# A nanobody against a SUMO-like domain

The site on this Rad60/SUMO-like domain-containing protein from Malvaceae poses a problem of mixed chemistry. A helix carries both greasy and charged side chains, the neighbouring strands bear aromatic rings, and the N-terminal loop mixes basic residues with aliphatic ones. A binder must bury nonpolar surface while compensating any polar group that it takes out of water.

All structures and outcomes here are computed predictions, and none is an experimental measurement.

Target: MTKIKGLSRVKEEDPIVVKVQGQTQANTLNYWMGRNTPLRFLMLDYCERTGAVFEYTRFHVDGLRISSTKTPHDLEMEDGDIIDANSNQSGG

Starting nanobody: QVQLVESGGGSVQAGGSLRLSCAASGVTSGLERMGWFRQAPGKQREFVAAINLVTGSTYYADSVKGRFTITRDNAKNTMYLQMDSLKPEDTAVYYCNALGLTRYGIYLPYWGQGTQVTVSS

Co-folded model of the target and the binder:
């Protein structure tokens, strides 16, 4: 919620914090990003930091799988909204 | 991952001083900004002060300008907030905050658990 003007490369709209909630608390991260920035960047960074395999990791908002090309704006996300991340590693 | 631990909070009479510390540990090489926010009971968290770790520039909320000074010690990955001329309205939990830049141009905000500052009249 709090604006951090003059301290980041905020280009346009108020950026939001998006929480990515993994299977453990250690794999839960917050991202501060623009509303028109593709979620692919969040997903790629999340997998890199947590050791998840991008191709086997699925992301959901309110139980609905989301495409990496969507933006927070496309999904009507608000500050503090949660993306659930789950790795689908066993082929089931 | 970056962990932030605040210290230096406490109780003081109006007009007094306190010095807060925030120690950063973990993978700190990507940090571009550190700063302080505060939250009084029943109120929203508000910005207090920040320092850009790349340029050294400092920023202050109008309510603390001239009374609070943010500095850093690069050798210890520690940031300080010197709080002088304290007022009862400065009473709050003070949170250390940091922003790490990812290689994709988005940020990871980190927060400490907070330290209580109480200023009595």
């Amino acid at each position: 919620m709090t604006k951090i003007k003059g301290l980041s490369r905020v280009k346009e709209e108020d950026p939001i914090v998006v929480k990515v909630q993994g299977q453990t608390q250690a794999n839960t991260l917050n991202y501060w990003m623009g509303r028109n920035t593709p979620l692919r960047f969040l997903m790629l960074d999340y997998c890199e930091r947590t050791g998840a395999v991008f191709e086997y990791t699925r992301f959901h908002v309110d139980g609905l799988r989301i495409s990496s090309t969507k933006t927070p704006h496309d999904l009507e996300m608000e500050d503090g909204d949660i993306i659930d991340a789950n790795s689908n590693q066993s082929g089931g | 991952q970056v962990q932030l631990v605040e210290s230096g909070g406490g109780s003081v009479q109006a007009g007094g001083s306190l010095r807060l510390s925030c120690a950063a540990s973990g993978v700190t090489s990507g940090l571009e900004r550190m700063g302080w926010f505060r939250q009084a009971p029943g109120k929203q968290r508000e910005f207090v002060a920040a320092i850009n770790l790349v340029t050294g520039s400092t920023y202050y909320a109008d309510s603390v300008k001239g009374r609070f000074t943010i500095t850093r010690d690069n050798a210890k990955n520690t940031m300080y907030l010197q709080m002088d001329s304290l007022k009862p309205e400065d009473t709050a939990v003070y949170y250390c905050n940091a922003l790490g830049l990812t290689r994709y141009g988005i940020y990871l905000p980190y927060w400490g658990q907070g330290t209580q500052v109480t200023v009595s009249s």

Numbering is sequential along each chain and follows no antibody scheme. Each trial edits the running best, initially the starting nanobody.

## Trial 1: L108D

L108D, in CDR3, is predicted to weaken binding severely. The leucine rests against target Y31 and R49, whereas the aspartate variant cannot be placed reliably. Although R49 offers an opposite charge, this spot probably needs nonpolar surface. The edit is dropped.

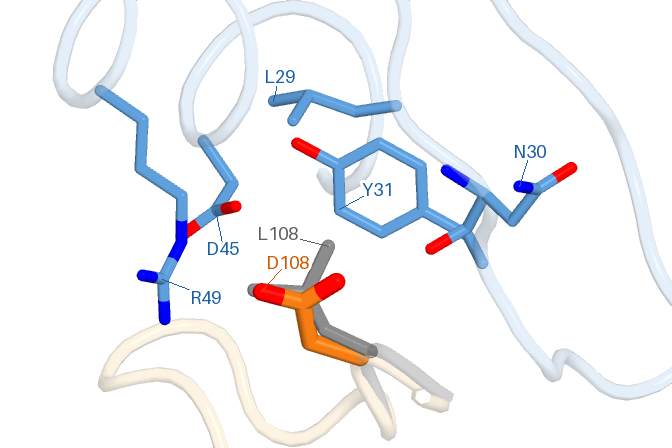
L108D beside target Y31 and R49, with the old side chain gray, the new one orange and target residues blue. Dashes in these pictures mark polar contacts in a single prediction; the text counts only contacts that most of the models share.

## Trial 2: T102I

T102I, in CDR3, is expected to hurt and is not kept. Threonine touches target D45, and isoleucine adds target Y31, but the pose shifts. New contacts appear elsewhere while binder R103 loses its salt bridge to target E48, suggesting that the extra bulk disturbs the fit along the helix.

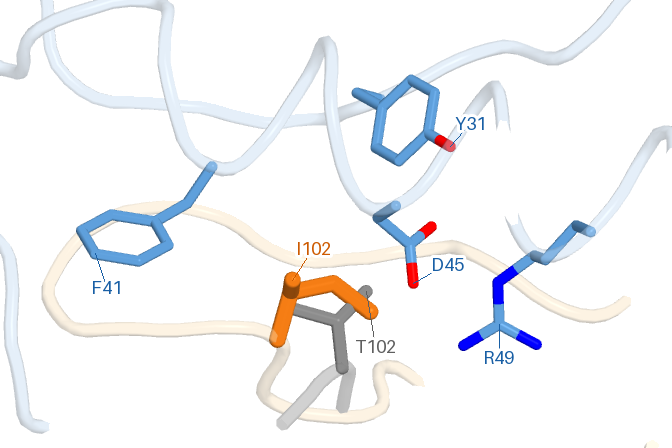
T102I near target Y31 and D45.

## Trial 3: I106V

Shortening a CDR3 side chain with I106V gives a predicted loss, so isoleucine stays. Both residues meet target Y31, M33, F41 and L42, a hydrophobic cluster between strand and helix. Elsewhere, binder F37 and P109 lose target T2 and W32, respectively. Valine may fill the space less snugly in this design.

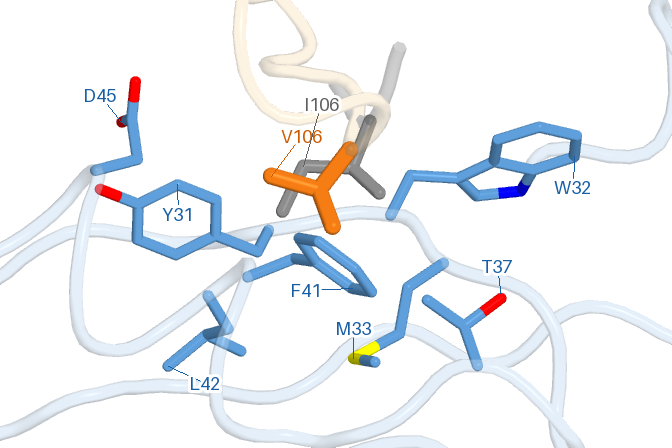
I106V among target Y31, M33, F41 and L42.

## Trial 4: I106F

With I106F, the nanobody is predicted to bind far worse, and the edit is discarded. Isoleucine sits within the hydrophobic cluster, but phenylalanine yields no dependable pose. Its rigid ring is probably too large for the space.

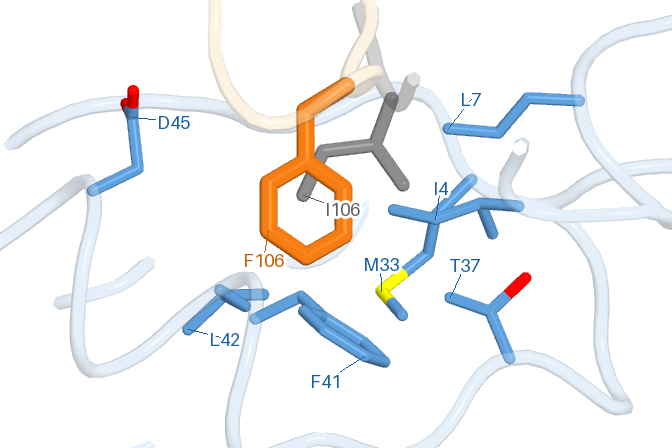
I106F with target M33, F41 and L42.

## Trial 5: G100A

G100A, in CDR3, is predicted to strengthen binding and joins the running best. Neither residue touches the target consistently. Nearby, however, binder Y107 gains target R9 and V10, and binder L108 gains target L29, although framework F37 loses target I4. Alanine allows fewer backbone conformations than glycine and may steady the loop.

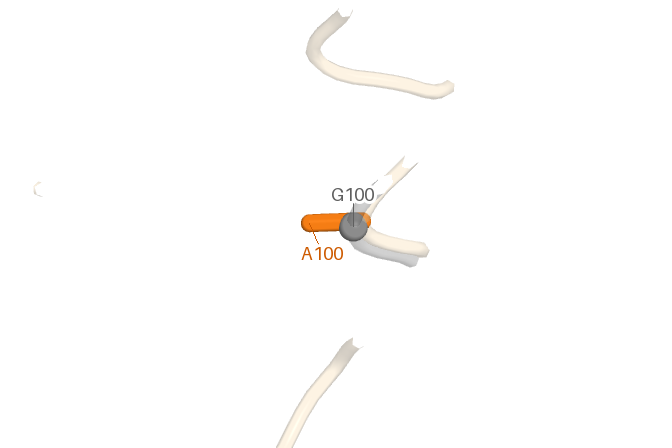
G100A, with no target residue close enough to be drawn.

## Trial 6: R33E and I106Y

Together, R33E in CDR1 and I106Y in CDR3 bring a large predicted loss, and neither is kept. Before the edits, arginine touches target L7 and isoleucine occupies the hydrophobic cluster; afterwards the binding geometry is uncertain. Crowding by tyrosine would echo I106F, but the charge reversal could also contribute.

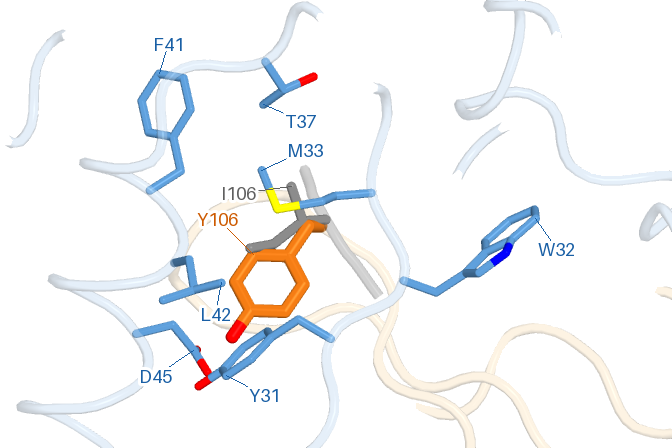
I106Y, laid onto the earlier design's pose, near target Y31, M33, F41 and L42.

## Trial 7: L99N and P109A

The CDR3 pair L99N and P109A is predicted to be harmful and is set aside. Binder L99 touches target I4, L7 and W32, of which asparagine retains only L7. Binder P109 lies along target N30, Y31 and W32, while alanine keeps only N30, adding a backbone hydrogen bond to it. Binder Y107 also stops packing against W32. Lost nonpolar contact plausibly outweighs the new bond, though neither edit can be blamed alone.

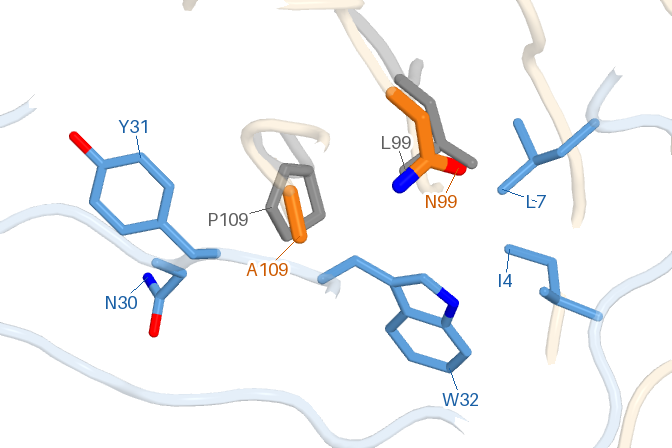
L99N and P109A near target I4, L7, N30 and W32.

## Trial 8: N52D

N52D, in CDR2, leaves predicted binding about the same and is not adopted. Asparagine only grazes target L7, whereas aspartate forms a salt bridge with target R9. The binder also gains contacts at target K5 and G6 but gives up packing at L7 and R9, so the changes may cancel.

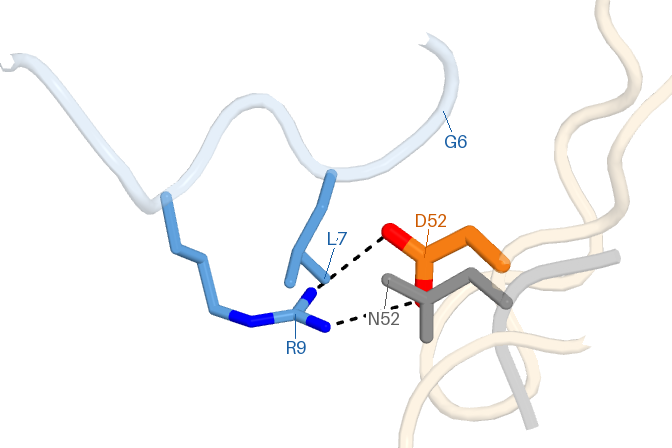
N52D beside target G6, L7 and R9.

## Trial 9: Y104T

Y104T, in CDR3, is expected to hurt greatly, and tyrosine stays. Its ring lies across F41, L44 and D45 of the target helix, while the threonine variant has no convincing placement. A short, branched side chain probably cannot cover that surface.

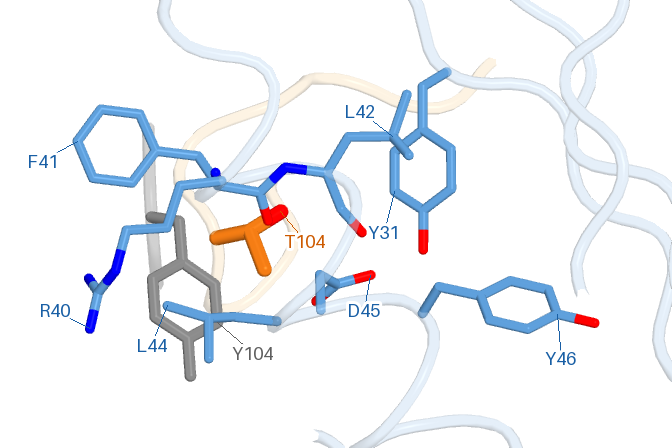
Y104T, laid onto the earlier design's pose, near target F41, L44 and D45.

## Trial 10: P109L

P109L is a predicted gain and is carried forward. Proline's packing along target N30, Y31 and W32 gives way to contact with target V17 and a backbone hydrogen bond to N30, while binder F37 loses target T2. Unlike proline, leucine has a backbone NH to donate. Alanine also bonds to N30 in trial 7, so leucine's reach may matter, although L99N clouds that comparison.

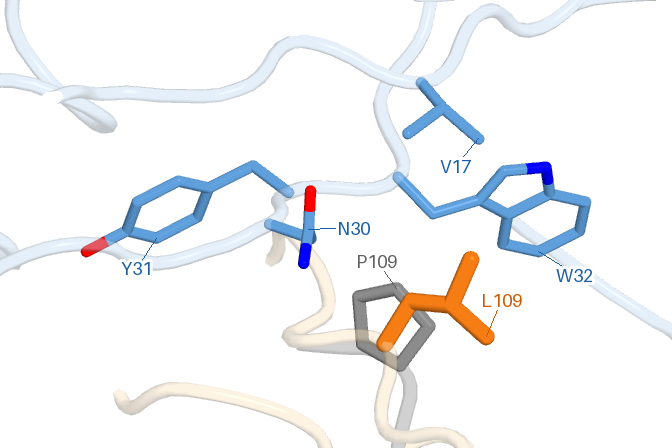
P109L near target V17, N30, Y31 and W32.

## Trial 11: T102V and Y104K

Combining T102V with Y104K is predicted to weaken binding, so the running best stands. Valine preserves threonine's contact with target D45. Lysine finds no stable partner, giving up tyrosine's helix packing and its hydrogen bond to target E48, though binder R103 and I106 gain target F41 and T37, respectively. The missing ring is a plausible cause, but the edits are not tested separately.

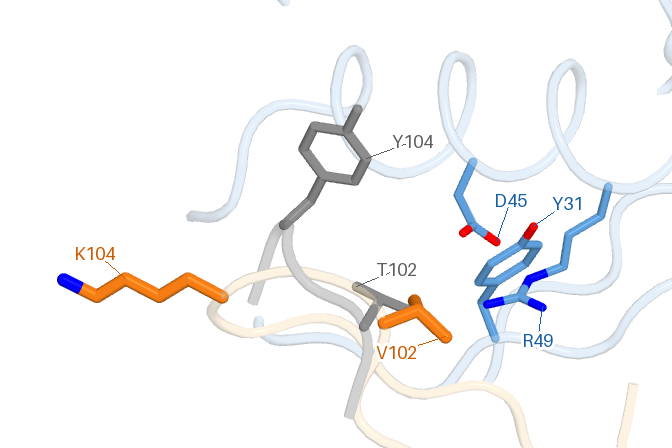
T102V and Y104K, with the old binder laid onto the new pose, near target Y31, D45 and R49.

## Trial 12: Y104E

A large predicted loss follows Y104E, which is rejected. Tyrosine covers the helix and bonds to target E48, but with glutamate no reliable complex emerges. The edit removes the ring and would put a carboxylate near target D45 and E48, where repulsion is likely.

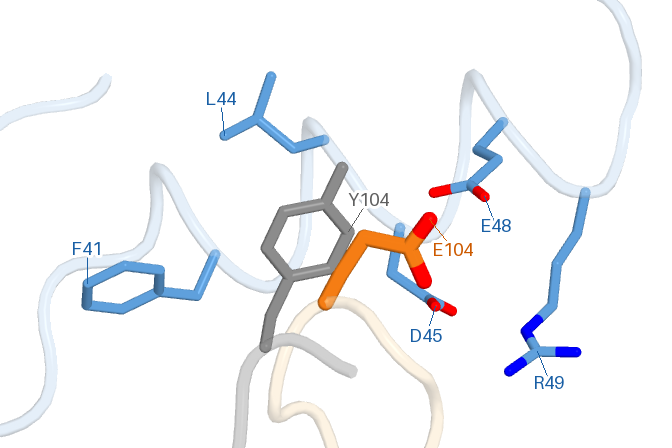
Y104E, laid onto the earlier design's pose, near target F41, D45 and E48.

## Trial 13: I106V

I106V, now alongside A100 and L109, is predicted to be harmless but no improvement, so isoleucine remains. Valine keeps target Y31, M33 and F41 and loses L42. These contacts do not explain why it is tolerated here and not in trial 3; perhaps the edited loop depends less on this position.

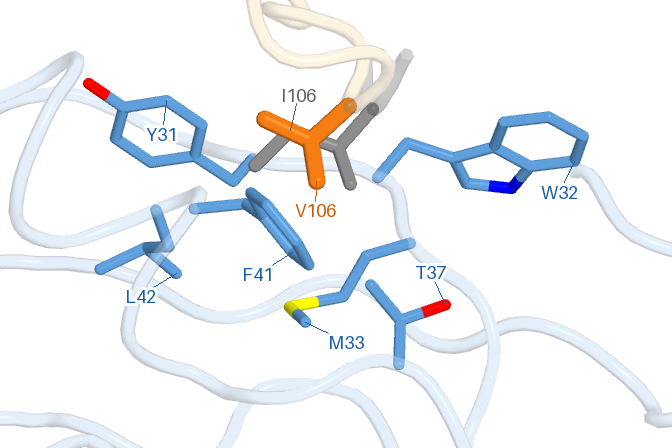
I106V among target Y31, M33, F41 and L42.

## Trial 14: N52D and Y59E

The CDR2 edits N52D and Y59E are together expected to help, and both enter the running best. Binder position 52 goes from brushing target S8 to a salt bridge with target R9. Position 59 trades contact with target G6 for a salt bridge to K5 and packing against L7. Framework F37 and R45 also pick up target T2.

The added acids appear to complement the basic N-terminal loop. N52D alone is neutral in an earlier design, but Y59E is never tried alone, so the gain could come from glutamate or from the combination.

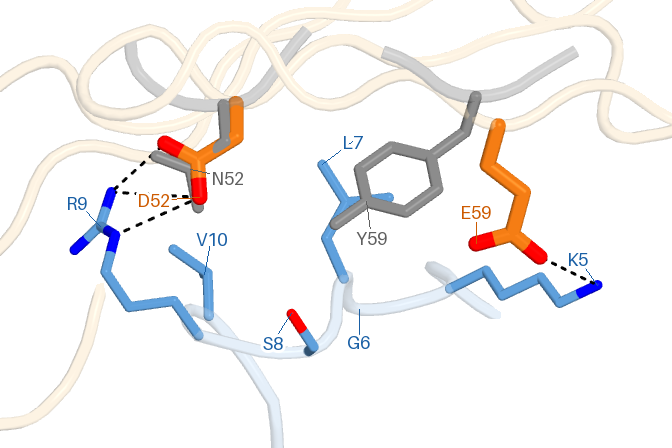
N52D and Y59E along target K5, L7 and R9.

## Trial 15: Y104R

Predicted binding is essentially unchanged by Y104R, and tyrosine is retained. Arginine covers the same target F41, L44 and D45, replacing the hydrogen bond to E48 with a salt bridge. Its flat guanidinium group may stand in for a ring in a way that lysine's amine cannot.

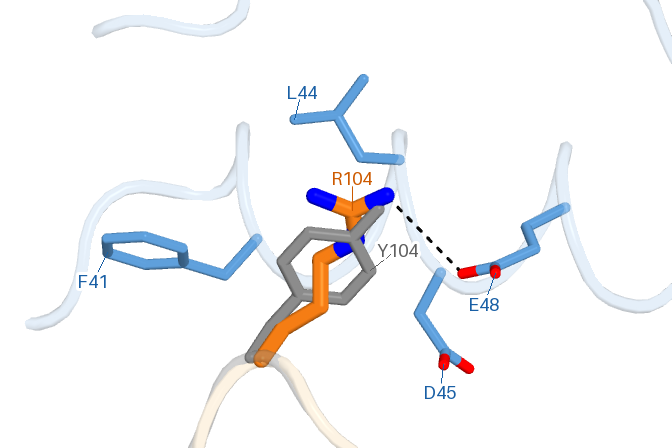
Y104R against target F41, L44, D45 and E48.

## Trial 16: Y107V

The CDR3 variant Y107V is predicted to bind worse and is not kept. Valine preserves packing with target V10 and W32 and the backbone hydrogen bond to W32. Target L7 even gains contacts, including one from the valine. However, binder R33 loses its hydrogen bond to the backbone of target K5, binder D52 its salt bridge to R9, and binder L99 its contact with W32. The tyrosine ring may help organize these neighbouring interactions.

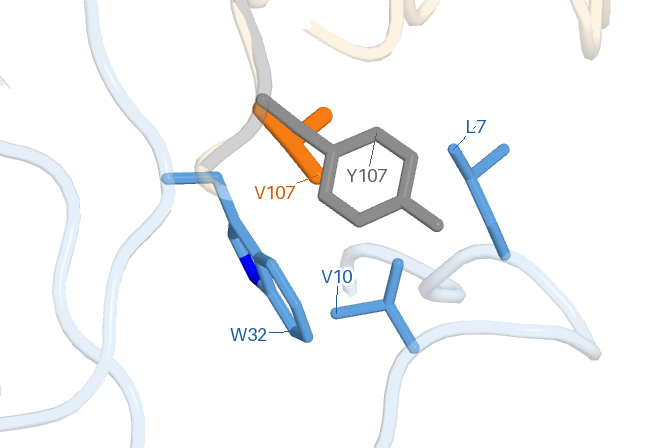
Y107V near target L7, V10 and W32.

## The resulting design: N52D, Y59E, G100A and P109L

The overall best is the design from trial 14. It is predicted to bind far better than the starting nanobody, and its interface is modelled with confidence.

Final nanobody: QVQLVESGGGSVQAGGSLRLSCAASGVTSGLERMGWFRQAPGKQREFVAAIDLVTGSTEYADSVKGRFTITRDNAKNTMYLQMDSLKPEDTAVYYCNALALTRYGIYLLYWGQGTQVTVSS

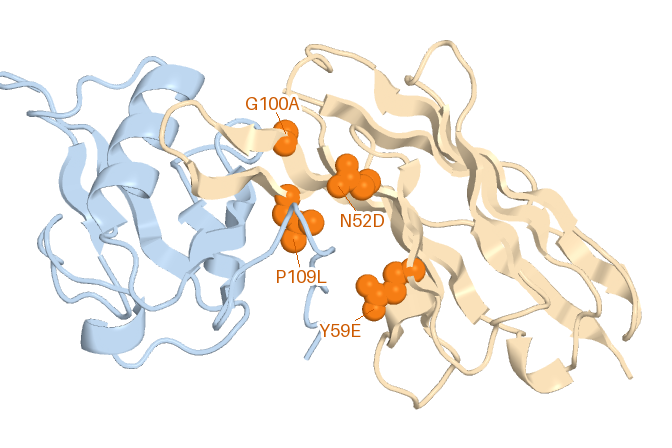
The whole final complex, with the target pale blue, the binder pale orange and the side chains changed by N52D, Y59E, G100A and P109L as orange spheres.

## What this target wants from a binder

The predictions favor an interface carried by CDR3. Binder position 106 calls for a branched aliphatic side chain between the target's strand and helix, most dependably isoleucine. Position 104 suits tyrosine or arginine, both of which cover the helix and reach target E48, also the partner of binder R103. Leucines at 108 and 109 cover the strands, while binder Y107 and L109 pair through their backbones with target W32 and N30. Alanine at 100 seems to support this arrangement indirectly.

Around that core, the predictions favor acids at binder positions 52 and 59 together, facing target R9 and K5. They disfavor an aromatic ring at 106, a short or acidic residue at 104, aspartate at 108, isoleucine at 102 and valine at 107. In these models, added negative charge belongs opposite the target's basic loop and away from the nonpolar contacts of CDR3.